# A nanobody against a Sphingomonas DUF6894 protein, mutant by mutant

The target was a DUF6894 family protein from an uncultured Sphingomonas species, and the binder was a 119-residue nanobody. All structures and effects on binding were computed with a model, not measured.

Target sequence: MARFYFHLLERGPTFEDHDGIELIDLDAARQQAICSASAVIGAELESGELCVGCRVDITNIAGKTFATVPIKETVKIDAGLRD

Starting design: QVKLQESGGGLVQPGESLTLSCAVSVRSSSRYHAGWYRQAPGKQREMVASIDVFFIIHYLDSVKGRFTVSRDNTKNTVKLQMNSLKPEDTAIYYCNALVREYYTLNNYWGQGTQVTVSS

In silico complex, binder last:
């Protein structure tokens, strides 16, 4: 178990996570970041504003980055080839 | 500009419930961190509940299990369901939002709504 921090990085100021989440390992943290990115995409599409260049950074409390999840990589768009 | 309007406060007996509502007038609902704060007479304002840009929720320890914050993206409304109210919960409750406006993060506050739990 460790506490991981999830920050939303955009072309402007960063939405910093000051609380963090206790998770079993980094694999769980990556899955949480993917879920978080998907929530942002869903909300942004409803408002008509999508940040394709945004990402979620996973850090410890000291700000060491363990992984990054670009928001565009959590969505697959297949013109005419969807199942 | 962004405006926050609280409603739902009032006078209740211990053990009763109230629902606070905050209308957040934003052009985009997807990029804000919202929360509820409270301030009792003679005390500093304290965070009660927050729901961030990822929809992850945090609570003040003393309200966990009694209060529930939620956010309705289609109505841009943030609600605080307050159950099992105690005299210690008496305070002015403020809605807060940290909103991304292009290249800035701007902090907005409502005017507050009084919650009084009789002793």
């Amino acid at each position: 178990m460790a506490r991981f921090y999830f920050h939303l990085l955009e072309r402007g100021p960063t939405f910093e996570d000051h609380d963090g989440i206790e998770l079993i390992d980094l694999d769980a943290a990556r899955q949480q970041a993917i879920c978080s990115a998907s929530a942002v995409i869903g909300a942004e599409l409803e408002s008509g504003e999508l940040c394709v260049g945004c990402r979620v950074d996973i850090t410890n409390i000291a700000g060491k980055t363990f992984a990054t999840v670009p928001i565009k990589e959590t969505v697959k768009i297949d013109a005419g080839l969807r199942d | 500009q962004v405006k926050l309007q609280e409603s739902g406060g009032g006078l209740v007996q211990p053990g009763e419930s109230l629902t606070l509502s905050c209308a957040v007038s934003v052009r985009s609902s997807s990029r804000y961190h919202a929360g509820w704060y409270r301030q009792a007479p003679g005390k500093q304002r304290e965070m009660v509940a927050s729901i961030d840009v990822f929809f992850i929720i945090h609570y003040l320890d003393s309200v966990k299990g009694r209060f529930t914050v939620s956010r309705d993206n289609t109505k841009n409304t943030v609600k605080l369901q307050m159950n099992s109210l105690k005299p210690e919960d008496t305070a002015i409750y403020y809605c807060n939002a940290l909103v991304r406006e292009y290249y800035t993060l701007n902090n907005y506050w409502g005017q507050g709504t009084q919650v009084t739990v009789s002793s």

Residues are numbered sequentially along each chain, without an antibody numbering scheme. Target residues are always identified as such; all others belong to the binder.

The starting design used all three binding loops. From CDR1, Arg31 formed salt bridges with target Glu10 and Glu44. In CDR2, Val53 lay against target Leu8 and Phe15, while Phe54 sat between the target's strands (Phe6, His7, Leu8, Val56) and helix (Ser36, Val40). Nearby, Phe55 rested on that helix, Ile56 on target Ile21, and His58 on target Asp19. From CDR3, Arg100, Tyr103 and Leu105 met the target loop running from Glu10 to Phe15. This was the first working design, the reference that a mutant had to beat to be carried forward.

## 1. S29Y/R100Q

Ser29 in CDR1 only grazed target Ser47, whereas Arg100 lay against target Phe15 and formed a salt bridge with target Glu10. Compared with the working design, the mutant was predicted to bind worse and was dropped. It could not be placed reliably on the target. Losing the charge at position 100 may have mattered, but so may the bulky tyrosine.

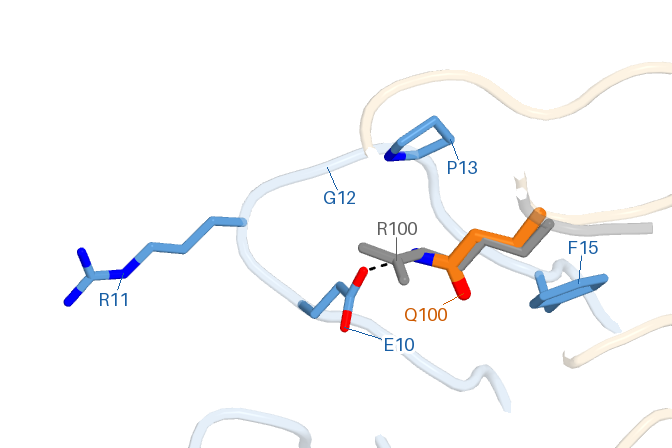
R100Q beside target Glu10, Arg11 and Phe15, with the old side chain gray, the new one orange and target residues blue. Each close-up shows one of several predicted models, with close polar atoms joined by dashes; the description keeps to bonds found in a majority of the models.

## 2. R31Q/F55P

Arg31 paired with target Glu10 and Glu44 and touched target Phe15; Phe55 covered target Ala39 and Ala43. With both replacements, affinity was expected to fall, and neither was kept. No dependable binding geometry emerged. Glutamine cannot form salt bridges, and proline removes an aromatic ring while constraining the backbone, so either could have been responsible.

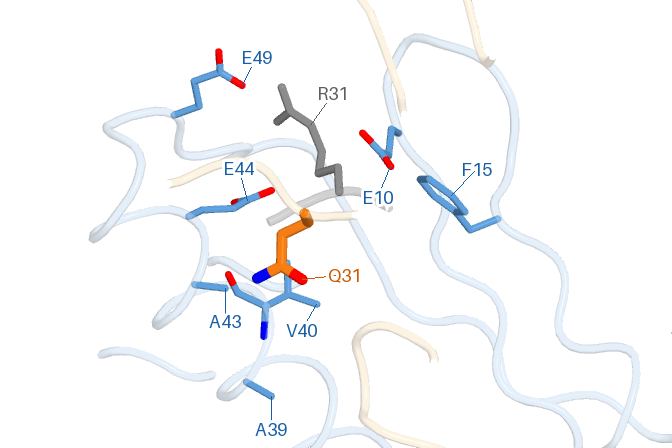
R31Q laid onto the earlier design's pose, near target Glu10, Phe15 and Glu44.

## 3. R100Y/T104V

Both replacements fell in CDR3, where Arg100 paired with target Glu10 and Thr104 brushed target Pro13. For the modelled complex, this was an affinity-reducing change, and it was discarded. The binder's placement was uncertain. Tyrosine's inability to balance the glutamate's charge is a plausible cause, although valine's effect could not be separated.

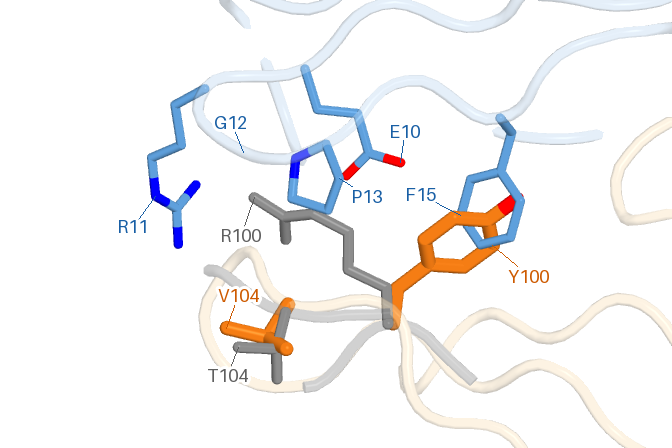
R100Y/T104V overlaid on the earlier pose, with target Glu10, Pro13 and Phe15.

## 4. S30T/R100L

Ser30 in CDR1 had no lasting contact with the target, while Arg100 met target Glu10 and Phe15. The prediction classed this mutant as affinity-lowering, so the starting design stayed. There was no trustworthy structure to inspect. Leucine could in principle imitate arginine's hydrocarbon stem but not its charged tip; threonine's share remained unknown.

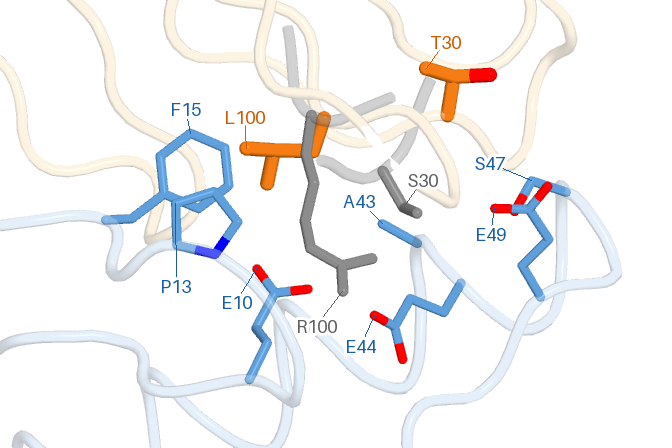
S30T/R100L overlaid on the earlier pose, with target Glu10, Phe15, Glu44 and Ser47.

## 5. H58D

His58 in CDR2 rested against Asp19 in a target loop. Set against the working design, the mutant's computed binding was judged worse, and histidine stayed. The new contacts could not be established, but an aspartate here would probably face the target's aspartate, and like charges repel.

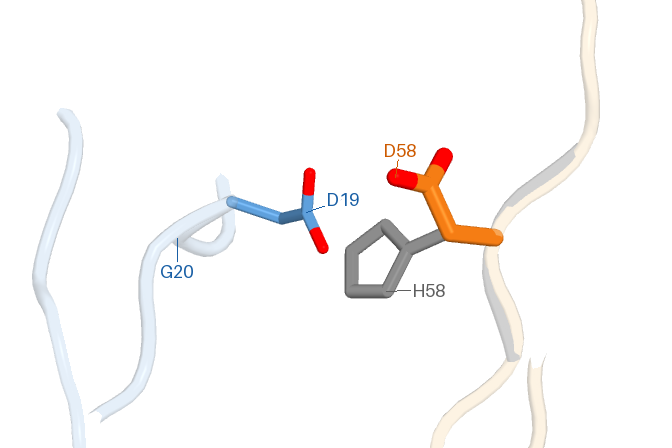
H58D laid onto the earlier pose, beside target Asp19 and Gly20.

## 6. R100F

This time Arg100, the partner of target Glu10 and Phe15, was replaced alone. With phenylalanine there, affinity was predicted to fall, and the mutant was set aside. Although its position on the target was unresolved, the loss could now be assigned to residue 100. An aromatic ring apparently could not make up for the salt bridge.

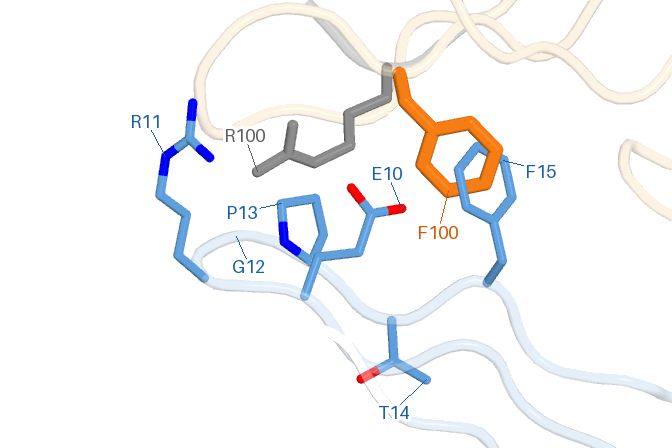
R100F superimposed on the earlier pose, along the target loop from Glu10 to Phe15.

## 7. F55V

Phe55 lay across Ala39 and Ala43 on the target helix. In the computed complex, valine was an affinity-reducing replacement and was not adopted. No reliable arrangement was found. Alanines offer a low, nonpolar surface, which a broad ring can probably reach and cover better than a short, branched side chain.

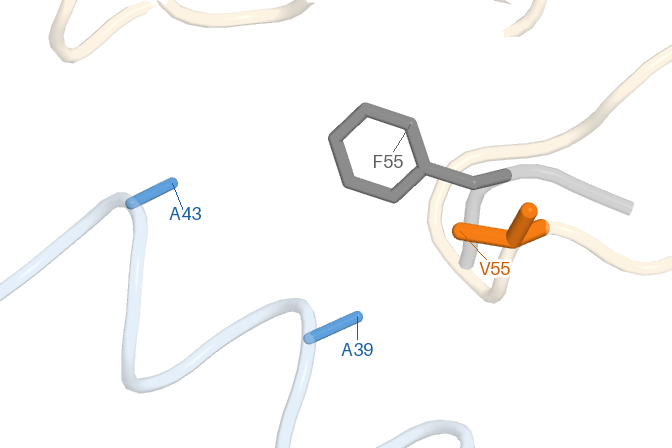
F55V next to target Ala39 and Ala43.

## 8. H58R/L98N

His58 touched target Asp19, and Leu98 in CDR3 just reached target Phe15. The mutant was predicted to be affinity-enhancing and became the working design.

Arg58 kept the contact with target Asp19, adding a salt bridge to it and a hydrogen bond to the backbone of target Gly20. Asn98 remained marginal, and Ile56 lost its packing against target Ile21. Charge pairing at position 58 is the likeliest explanation and agrees with H58D, though neither replacement was tested alone.

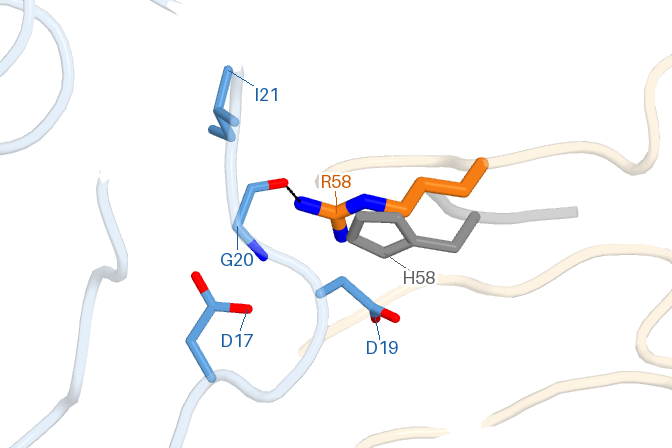
H58R among target Asp17, Asp19, Gly20 and Ile21.

## 9. R31V/I56L

Arg31 engaged target Glu10, Phe15 and Glu44, while Ile56 now only skimmed target Ile21, Gln32 and Ser36. Against the working design, predicted binding was far worse, and the pair was rejected. The model could not settle on a placement. Since Arg31 had much more to lose, its missing salt bridges are the main suspect, though Leu56 may have contributed.

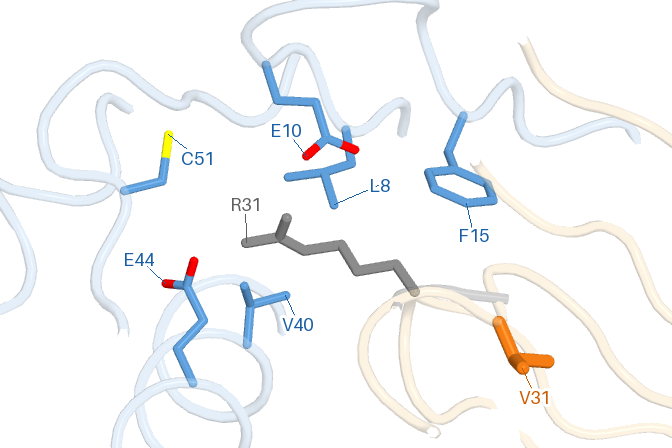
R31V laid onto the earlier pose, near target Leu8, Glu10, Phe15 and Glu44.

## 10. V53Y

Val53 in CDR2 made nonpolar contact with target Leu8 and Phe15. With tyrosine in its place, affinity was expected to decline, so valine stayed.

Tyr53 kept those partners, reached target Val40 and hydrogen-bonded to target Glu44. His33 also gained contact with target Phe15 and the backbone of target Glu16. However, Leu105 left target Pro13, and Arg58 approached the like-charged target Arg3. The larger ring may have shifted the binder, making local gains at a cost elsewhere.

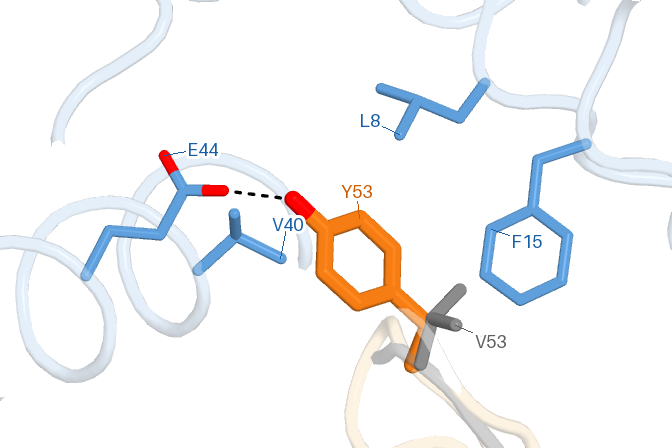
V53Y with target Leu8, Phe15, Val40 and Glu44.

## 11. R100K

Arg100 still leaned on target Phe15 and paired with target Glu10. For the modelled complex, lysine was an affinity-enhancing replacement, and it joined the working design.

Lys100 preserved those contacts, settled against target Gly12 and Pro13, and hydrogen-bonded to the backbone of target Arg11 and Pro13. In CDR1, Arg27 gained a salt bridge to target Glu49, which Ser29 now touched too. Lysine's compact charged tip probably fitted this loop better than arginine's broad one.

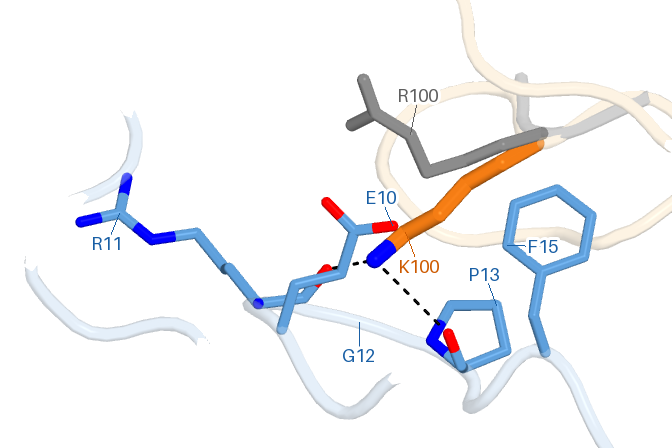
R100K beside target Glu10, Arg11, Gly12, Pro13 and Phe15.

## 12. Y102D

Tyr102 in CDR3 made only glancing contact with target Arg11, Gly12 and Pro13. The mutant was classed as affinity-preserving in the prediction, leaving the working design unchanged. Asp102 stayed at the fringe of target Arg11 and Pro13 and formed no salt bridge, suggesting that an opposite charge does little when merely nearby.

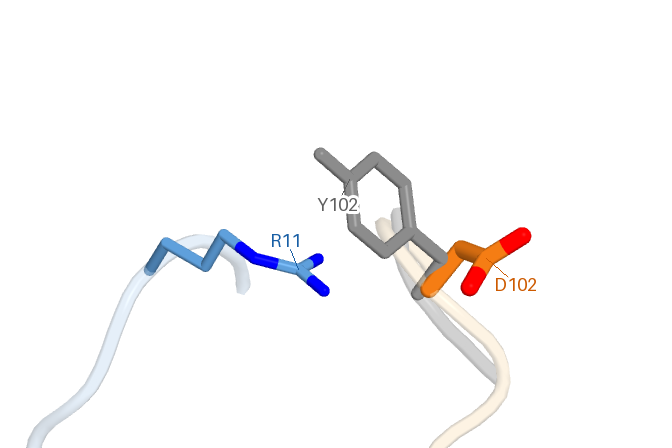
Y102D near target Arg11.

## 13. R31F/K100E

Arg31 bridged target Glu10 and Glu44, and Lys100 held target Glu10 and the adjoining backbone. Binding was computed to be far worse than the working design's, and both replacements were dropped. No credible bound structure resulted. Removing one positive charge and reversing the other probably left the target's glutamates unpaired and facing another acid, although the two effects could not be separated.

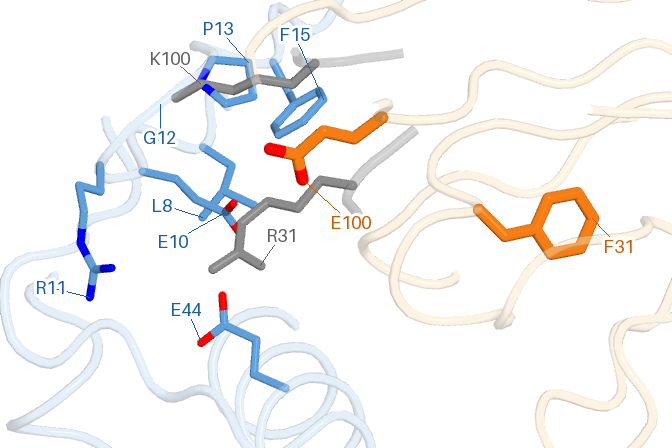
R31F/K100E with target Glu10, Pro13, Phe15 and Glu44.

## 14. N98M

Asn98 scarcely reached target Phe15. With methionine there, affinity was predicted to hold steady, and asparagine was retained. Met98 was just as peripheral. This indifference to polarity supported, without proving, the idea that Arg58 drove the gain in mutant 8.

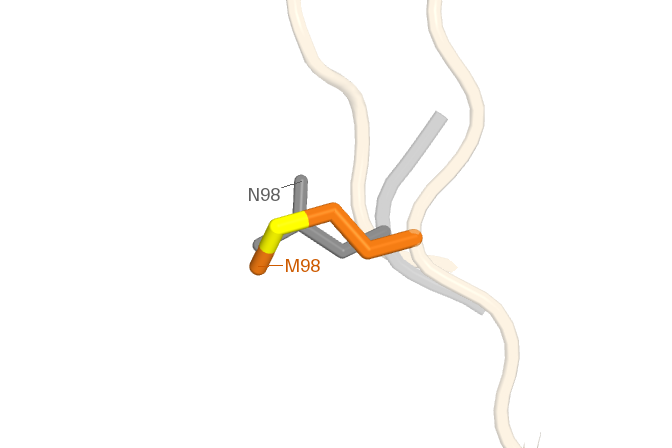
N98M, with no target residue close enough to be drawn.

## 15. R31Y

Arg31 lay against target Leu8 and Phe15 while pairing with target Glu10 and Glu44. In the modelled complex, tyrosine was a strongly affinity-reducing replacement and was not kept.

Tyr31 touched the same residues plus target Val40, but offered a hydrogen bond to target Glu44 in place of the salt bridges. Arg27 and Ser29 also lost target Glu49. Gains elsewhere, including a salt bridge from Arg58 to target Asp17, did not compensate. Filling this acidic site was apparently no substitute for matching its charge.

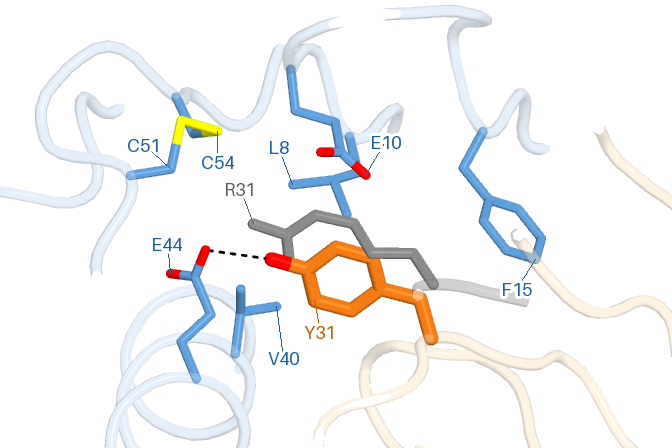
R31Y among target Leu8, Glu10, Phe15, Val40 and Glu44.

## 16. R27K/R31K

Both CDR1 arginines formed salt bridges, Arg27 with target Glu49 and Arg31 with target Glu10 and Glu44. The prediction marked the mutant as affinity-enhancing, and both lysines entered the working design.

Lys31 reproduced arginine's contacts, whereas Lys27 had no stable partner and Ser29 lost its hold on target Glu49. The contacts did not explain the gain, and neither replacement could be credited alone.

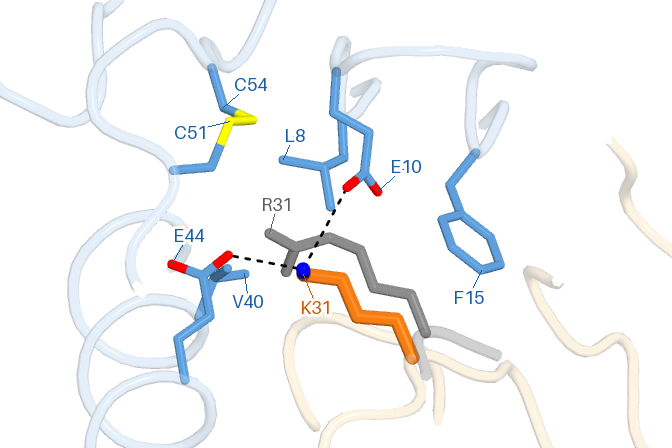
R31K with target Leu8, Glu10, Phe15 and Glu44.

## 17. K100V

Lys100 paired with target Glu10, hydrogen-bonded to the backbone of target Arg11, and lay along target Gly12, Pro13 and Phe15. Relative to the working design, modelled binding was judged far worse, so lysine stayed.

Val100 kept only nonpolar contact with target Pro13 and Phe15. Leu105 slipped off target Pro13, although Ser29 regained target Glu49. As with R100F, the lost polar interactions were the likely cause.

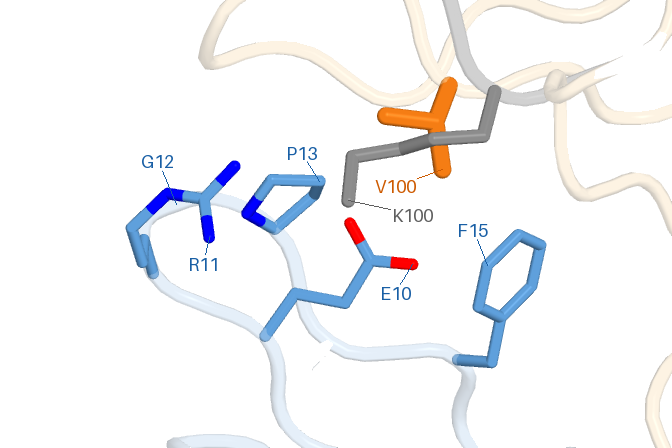
K100V beside target Glu10, Arg11, Pro13 and Phe15.

## 18. H33N

His33 in CDR1 lightly brushed target Phe15. With asparagine there, affinity was expected to rise, and the replacement was carried forward. Asn33 sat more closely against target Phe15, and Ser29 returned to target Glu49. The smaller side chain may have let CDR1 settle nearer the surface.

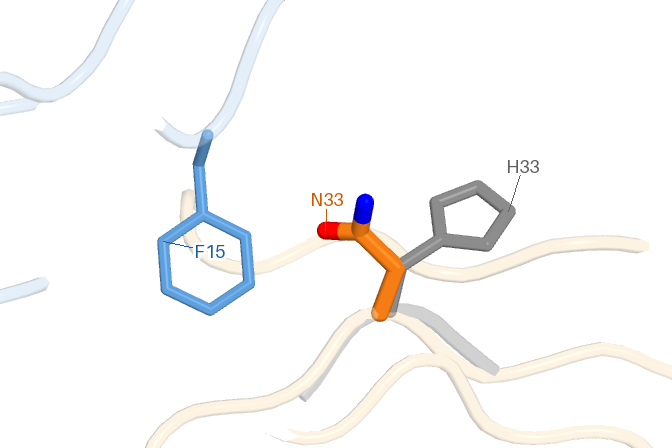
H33N next to target Phe15.

## What this target wants from a binder

The best design overall was mutant 18, which carried R27K/R31K/H33N/H58R/L98N/R100K. It was predicted to bind far better than the start, with moderate confidence in the modelled interface.

Final design: QVKLQESGGGLVQPGESLTLSCAVSVKSSSKYNAGWYRQAPGKQREMVASIDVFFIIRYLDSVKGRFTVSRDNTKNTVKLQMNSLKPEDTAIYYCNANVKEYYTLNNYWGQGTQVTVSS

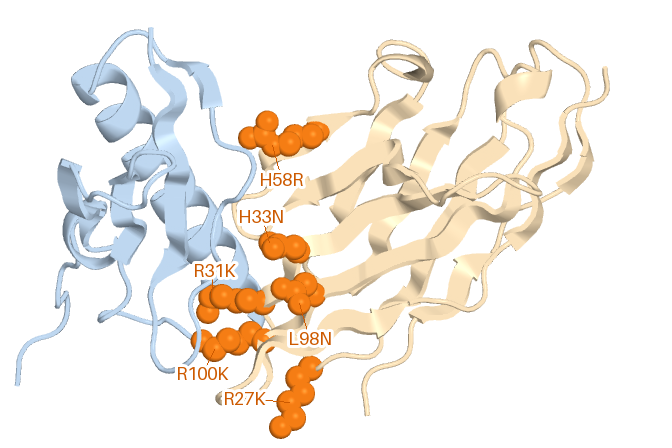
The whole final complex, with the target pale blue, the binder pale orange and side chains that differ from the start as orange spheres.

The predictions favor positive charge at binder positions 31, 58 and 100. Position 31 pairs with target Glu10 and Glu44, using either arginine or lysine. At position 100, lysine is preferred, probably because it reaches both target Glu10 and the neighbouring backbone. Arginine at 58 complements target Asp19, although its benefit was seen only alongside another replacement.

The favored designs also cover the target's nonpolar surface. Compact Val53 meets target Leu8 and Phe15, aromatic Phe55 covers the target's helical alanines, and Asn33 and Leu105 also lie against target Phe15. Phe54 sits between the target's strands and helix, but was never varied. Positions 98 and 102 appear more tolerant.

The predictions argue against neutral residues at 31 or 100, acids facing the target's acids, and valine at 55 or tyrosine at 53. On this target, matching charge and size appears to matter more than adding contacts.